Target, 7,8-dihydroneopterin aldolase from green plants: MAGEEEAAVAWRGDKLILRGLRFHGTHGVKPEEKKLGQKFVVDVDAWMDLAAAGESDDISDTVSYTDIYRIAKSVVEGDSHNLLESVAQSIANLTLLKHPEISAVRVKVEKPHVAVQGVLDGLGVEIFRQRKA

Starting binder, a nanobody (VHH): QVQLVESGGGLVQAGGSLRLSCAASGFTFSRYSMHWYRQAPGKEREWVAAIAPSGDLTHYADSVKGRFTISRDNAKNTVYLQMNSLKPEDTAVYYCNVNIRLRGGRSRHYWGQGTQVTVSA

Predicted complex (target, then binder):
Amino acid sequence: MAGEEEAAVAWRGDKLILRGLRFHGTHGVKPEEKKLGQKFVVDVDAWMDLAAAGESDDISDTVSYTDIYRIAKSVVEGDSHNLLESVAQSIANLTLLKHPEISAVRVKVEKPHVAVQGVLDGLGVEIFRQRKA
Amino acid sequence: QVQLVESGGGLVQAGGSLRLSCAASGFTFSRYSMHWYRQAPGKEREWVAAIAPSGDLTHYADSVKGRFTISRDNAKNTVYLQMNSLKPEDTAVYYCNVNIRLRGGRSRHYWGQGTQVTVSA
């Protein structure tokens, strides 16, 4: 039942969607990554009840996409993290902290144009985090 | 009835410090994150800081990071904002805020009446 409930939340719940957020950051373990930085792409899904805002048409009944954008920007453009997992975790933690209305978040962080040997469009992580009851 | 009452504002010279308090009642304080906002004359209300229910995670607006510290005392149902190295730009009415989950999956923001902070050059 617990696993089915998590899957049901993913397809049944209302959510805010942010896609393709591009920021310059210095994340990575290599010295050149920390010094020169690179572009990162972030997606965020934020689950929350949107019915009240849909009925009232009042911005006070929802969470601004701009506020979630600013969290992602502050994390990616801020202090260097060694791991993309840590970047994604930070975005998730701060989104849940700042916006109590949000019950769960999905965060994807990618390096879309990595200069590595081979044929790649990008490397990244995607995490899901749910507010504890 | 949810109530938030801010105190500790006042007039201070640039470089000085103030500590704001917000006494909370009418809800289970330890279950909710708490926030500070501020509103300067002629500007929109802006978010300043947040603290998790247990106090183990904090977040700050860039304009105050490193100068302000949010904390809470769950035994006293009180959230604090320690403001150091104050600048004239910090002049504003400071508001305490909580978003309470209501029945039926809805939520509502509650605000105090605010406390004035004035930083002179």

The starting nanobody sits against a helix of the target that carries N93, L94, L97 and K98, and against the following loop with P100 and E101. Its CDR2 residues A50, L57 and H59 cover the stretch from N93 to L97, while its H35 and framework W47 meet K98. From CDR3, N99 and H109 reach the target's loop, and R101 lies beside the target's R131. Residues are numbered sequentially along each chain, not by an antibody scheme.

All structures and binding effects described here are computed, not measured. Each mutant is built on the current lead, meaning the best design so far, and is compared with it.

## H35Q in CDR1

The binder's H35 rests against K98 and P100 of the target. H35Q trades its ring for a flexible amide that can still form hydrogen bonds.

The mutant ranks about level with the starting design, which remains the current lead. Q35 keeps the contact with K98 but leaves P100, and the nanobody shifts. In the new pose, the binder's S33 touches L97, its N99 hydrogen-bonds to the backbone of K98, and its R106 forms a salt bridge with D61. These gains may simply offset what the ring provided.

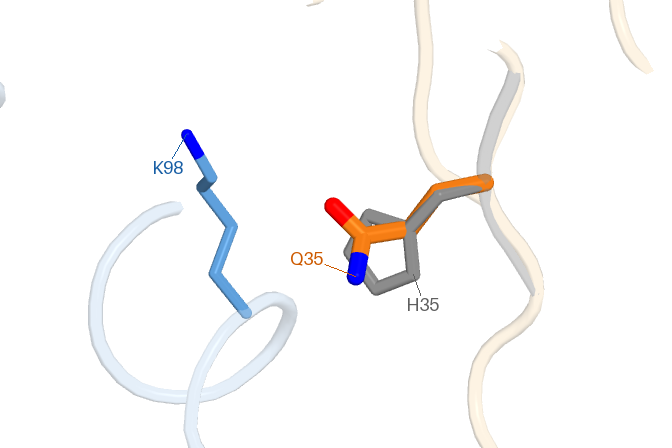
H35Q near the target's K98, with the old binder laid onto the new pose; in close-ups the old side chain is gray, the new one orange and target residues blue. In every panel, a dashed line is a polar contact in that particular model; the description keeps to bonds found in a majority of the models.

## L57R in CDR2

L57 of the binder lies across the target's N93, L94 and L97. L57R puts a long, positively charged side chain on this largely nonpolar patch.

The score shows no real difference, and the mutation is not kept. R57 only grazes N93. The pose moves so that the binder's A50 loses L97, but its S33 and H35 pick up that leucine and its W47 reaches L94. Other residues thus appear to take over the job of covering the two leucines, which could explain the small net effect.

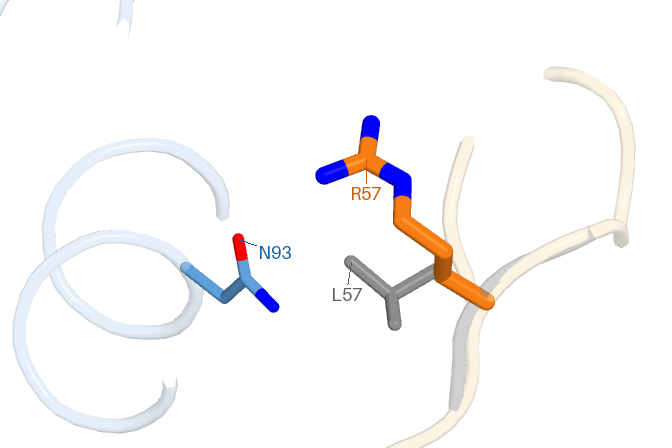
L57R beside the target's N93, with the old binder laid onto the new pose.

## R101L in CDR3

The binder's R101 presses against the target's R131, bringing two positive charges close together. R101L substitutes a shorter, uncharged, hydrophobic side chain.

This mutation is predicted to strengthen binding, and the mutant becomes the current lead. L101 sits against the target's P100 and E101. The pose also adjusts, bringing the binder's S33 onto L97, W47 onto L94 and H59 onto S90. The likely benefit is twofold: the repulsion from R131 is gone, and leucine suits the nonpolar ring of a proline. A single substitution cannot separate these effects.

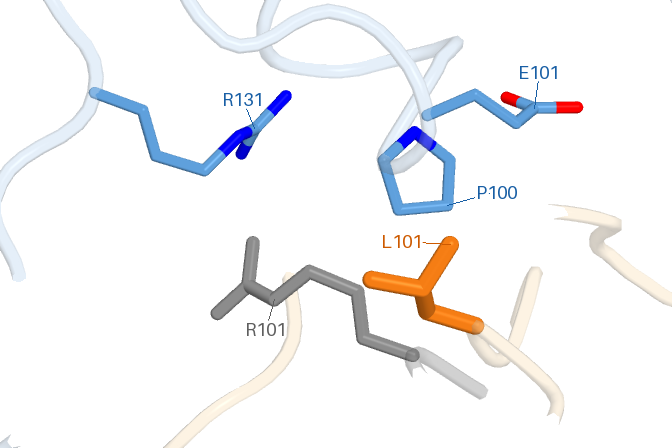
R101L with the target's P100, E101 and R131.

## S33W in CDR1

In the current lead, the small binder residue S33 touches the target's L97. S33W offers that leucine a large aromatic ring system.

The mutant ranks far worse and is dropped. The prediction finds no reliable placement for the nanobody, so no new contacts can be described. Tryptophan often pairs well with leucine, but only where there is room, and a space that fits serine is probably too tight for it.

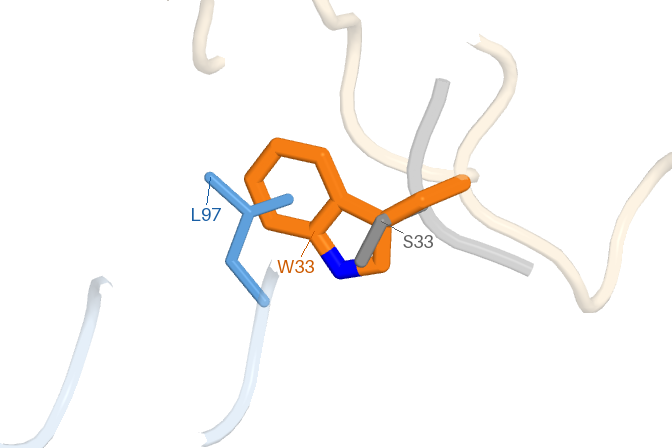
S33W next to the target's L97.

## S107D in CDR3

The binder's S107 lies against the target's E101 and hydrogen-bonds to it. S107D replaces the hydroxyl with a negatively charged carboxylate.

A much weaker binder is expected, so serine stays. The model does not settle on a trustworthy pose. A serine hydroxyl can donate a hydrogen bond to glutamate, whereas a charged aspartate cannot. Losing that close partnership is a plausible cause, probably made worse by putting like charges side by side.

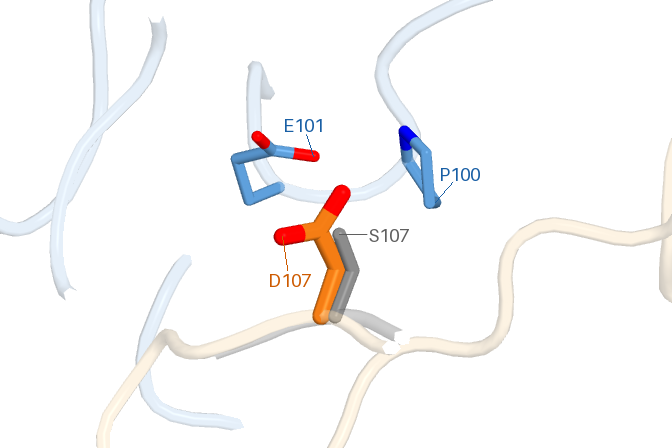
S107D near the target's P100 and E101.

## G104W in CDR3

G104 of the binder makes only glancing contact with the target's A52. G104W exchanges the smallest residue for the largest.

Predicted binding is essentially unchanged, and the current lead stands. W104 does no more than brush A52. The position seems to lie at the open edge of the interface, where added bulk neither collides with the target nor finds a pocket to fill.

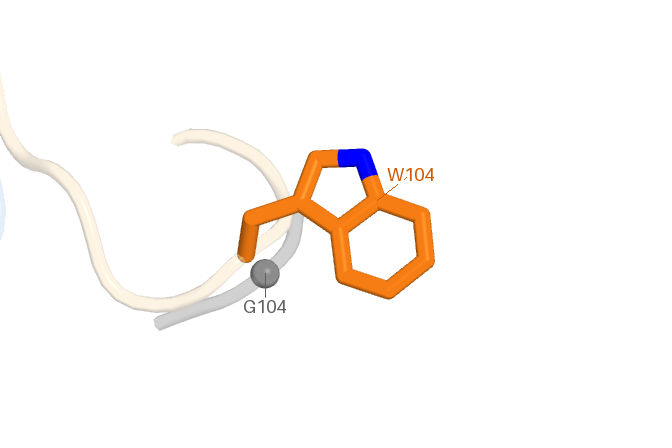
G104W, with no target residue close enough to be drawn.

## S33N in CDR1

S33N returns to the binder serine that touches the target's L97, this time with a modestly larger polar side chain.

By the score, the mutant is far inferior, and it is discarded. N33 keeps the contact with L97 and even hydrogen-bonds to the backbone of the target's L96 and L97, so the contacts alone do not explain the drop. Taken with the tryptophan result, it suggests that the position has little room for anything larger than serine. Extra hydrogen bonds in a model do not guarantee a better design.

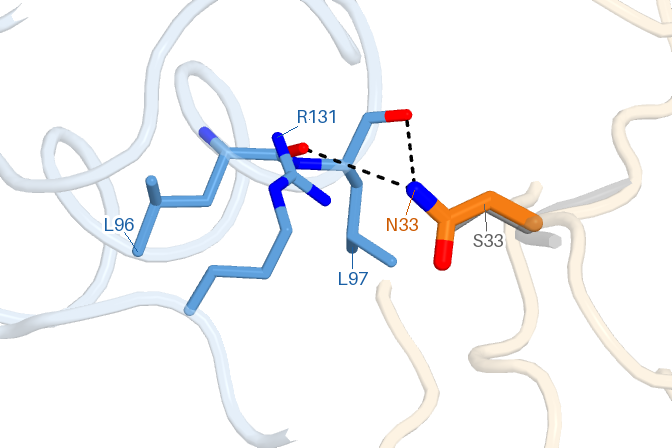
S33N with the target's L96, L97 and R131.

## N99S in CDR3

In the current lead, the binder's N99 hydrogen-bonds to the backbone of the target's K98 and leans on P100. N99S shortens the side chain while keeping it polar.

The change is predicted to weaken binding and is not carried forward. S99 still touches P100, but the bond to K98 disappears, presumably because serine cannot reach as far as the amide. The binder's S33 gains a hydrogen bond to the backbone of L97, which apparently does not make up the loss.

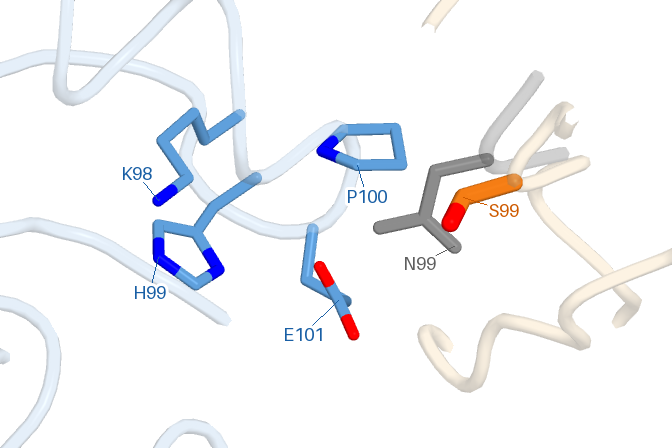
N99S beside the target's K98, H99, P100 and E101.

## L57I in CDR2

Since the pose shift that came with R101L, the binder's L57 contacts just N93 of the target. L57I keeps the size and hydrophobicity but moves the branch point closer to the backbone.

The mutant is superior by the score and takes over as the current lead, now carrying R101L+L57I. I57 touches N93 much as leucine did, while over in CDR3 the binder's R106 gains a salt bridge with the target's D58. The local contacts offer no clear explanation. The stiffer, β-branched side chain may subtly change how the nanobody is seated.

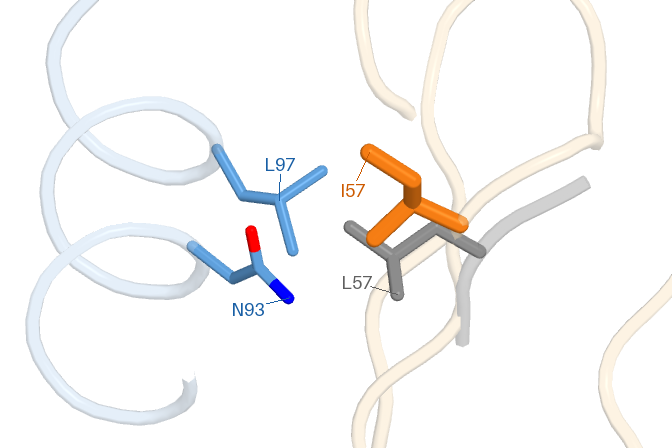
L57I near the target's N93 and L97.

## H59V in CDR2

H59 of the binder covers S90 and L94 on the target's helix. H59V puts a smaller, purely hydrophobic residue in its place.

This mutant ranks worse, so histidine is retained. V59 contacts L97 instead of S90 and L94. The binder already covers L97 with other residues, so valine probably adds little there while being too short to span the surface that the histidine ring reached.

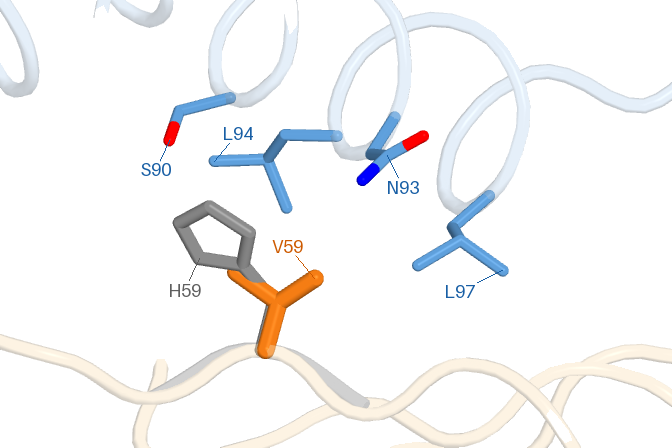
H59V with the target's S90, N93, L94 and L97.

## F27E in CDR1

The binder's F27 has no consistent contact with the target. F27E turns an aromatic side chain into an acidic one.

The ranking hardly moves, and the mutation is left out. E27 finds no lasting partner on the target either, as fits a position outside the interface. The result says little about whether the nanobody would fold as well without its phenylalanine.

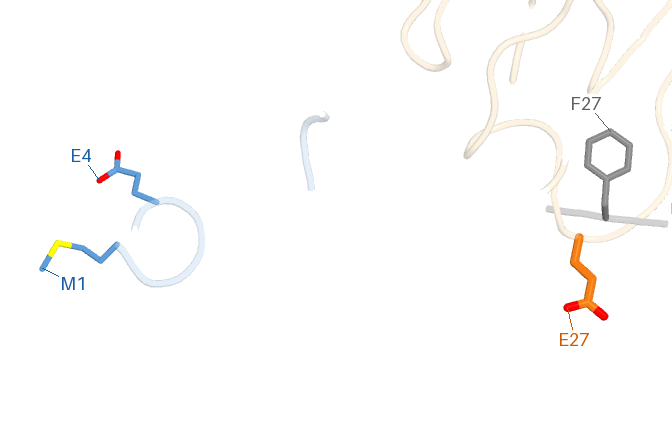
F27E with the target's M1 and E4.

## Y110V in CDR3

Y110, at the end of the binder's CDR3, makes no sustained contact with the target. Y110V replaces its ring with a small branched side chain.

The mutant and the current lead are about equal by the score, and tyrosine stays. V110 likewise stays clear of the target, although the salt bridge between the binder's R106 and the target's D58 is lost. That this costs so little suggests the bridge is dispensable, and casts doubt on it as the reason for the gain with L57I.

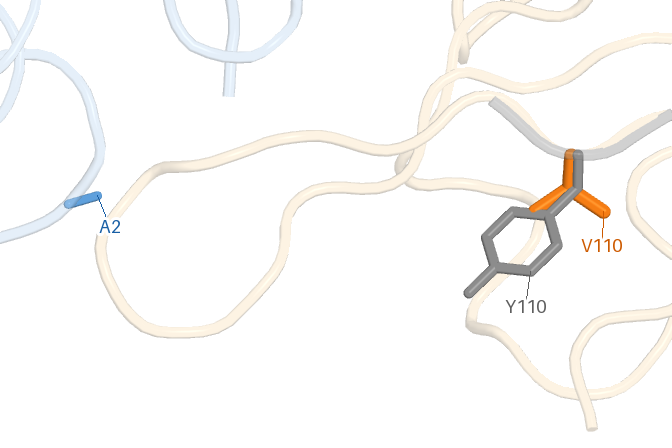
Y110V with the target's A2.

## R103K in CDR3

The binder's R103 has no stable partner on the target. R103K keeps the positive charge but carries it on a smaller group.

No meaningful change in binding is predicted, so the current lead is kept. K103 also forms no persistent contact. With the charge preserved and no interaction at stake, there seems to be little for this swap to alter.

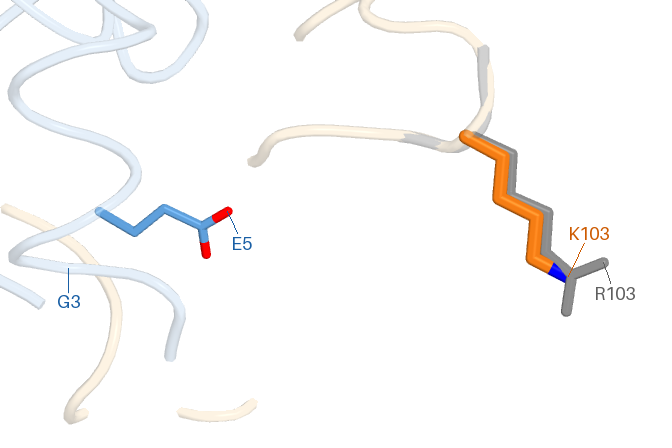
R103K with the target's G3 and E5.

## S33R in CDR1

The binder's S33 still rests on the target's L97. S33R introduces a long, flexible, positively charged side chain.

The mutant is expected to be a far weaker binder and is set aside. No dependable pose emerges. Aromatic, amide and basic replacements have now all fared badly here, and all are larger than serine, so crowding is the simplest shared explanation. The target's nearby K98 and R131 may make a positive charge less welcome still.

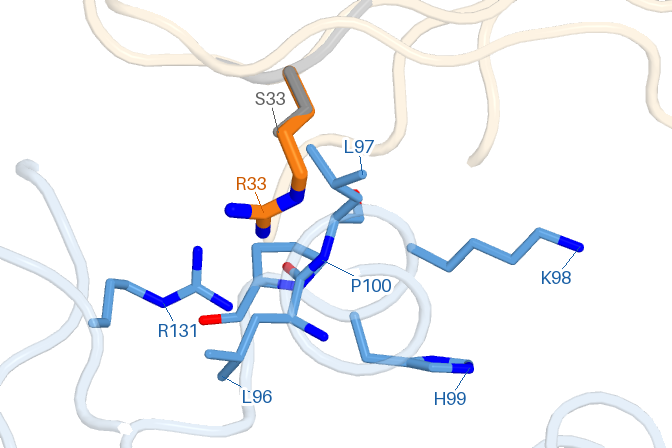
S33R laid onto the earlier design's pose, with the target's L96 to P100 and R131.

## S107Y in CDR3

S107 of the binder remains tucked against the target's E101 and hydrogen-bonded to it. S107Y keeps a hydroxyl but places it at the far end of an aromatic ring.

It ranks far worse than the current lead and is not adopted. Y107 lies against P100 and E101, but its hydrogen bond goes to the backbone of P100 instead of to E101. The pose shifts, the binder's L101 loses both P100 and E101, and its N99 loses the bond to the backbone of K98. The ring appears to displace its neighbours from the target's loop. As with aspartate, the likely problem is that the replacement cannot reproduce serine's compact fit against E101.

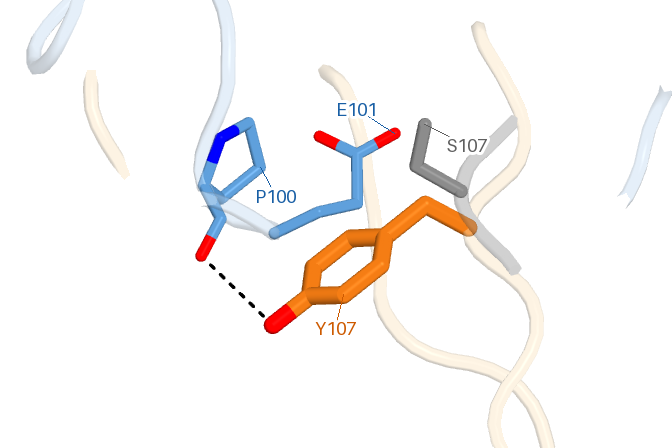
S107Y against the target's P100 and E101.

## The final design

The best design overall is R101L+L57I: QVQLVESGGGLVQAGGSLRLSCAASGFTFSRYSMHWYRQAPGKEREWVAAIAPSGDITHYADSVKGRFTISRDNAKNTVYLQMNSLKPEDTAVYYCNVNILLRGGRSRHYWGQGTQVTVSA

It ranks far better than the starting nanobody. Its interface is predicted with moderate confidence, and whether it really binds is unknown.

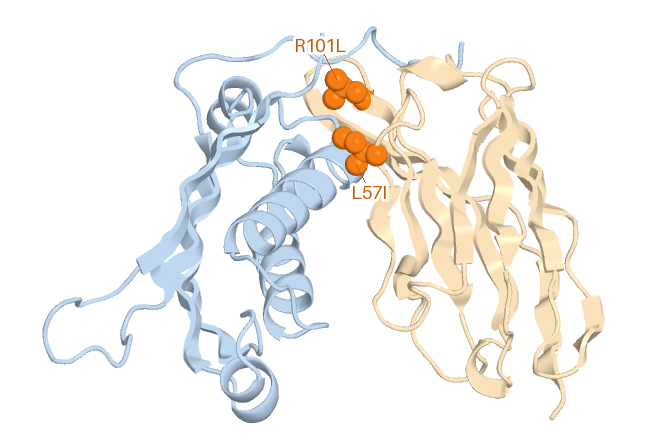
The whole final complex, with the target pale blue, the binder pale orange and the side chains changed by R101L+L57I as orange spheres.

## What the target wants from a binder

The predictions favor close coverage of the target's helix from S90 to K98, supplied by the binder's S33, H35, W47, A50, I57 and H59. Position 33 does best as a small serine against L97. Position 59 favors histidine, which spans S90 and L94, over valine. At 57, isoleucine ranks above leucine, though the reason is unclear.

At the end of the helix and the following loop, the predictions favor an amide at binder position 99 to reach the backbone of K98, an uncharged hydrophobic residue at 101 against P100, and a small hydrogen-bond donor at 107 for the target's E101. Around the edge, the binder's R106 pairs with D58 and D61, its D56 pairs with K132, and its D62 contacts G78 and D79 despite the like charge of the latter. None of these three binder residues is mutated, so their value is uncertain.

The changes the predictions disfavor are larger side chains at binder positions 33 and 107, shorter ones at 59 and 99, and like charges facing the target's R131 or E101. The substitutions tried at 27, 103, 104 and 110, which touch the target little or not at all, make no appreciable difference to predicted binding.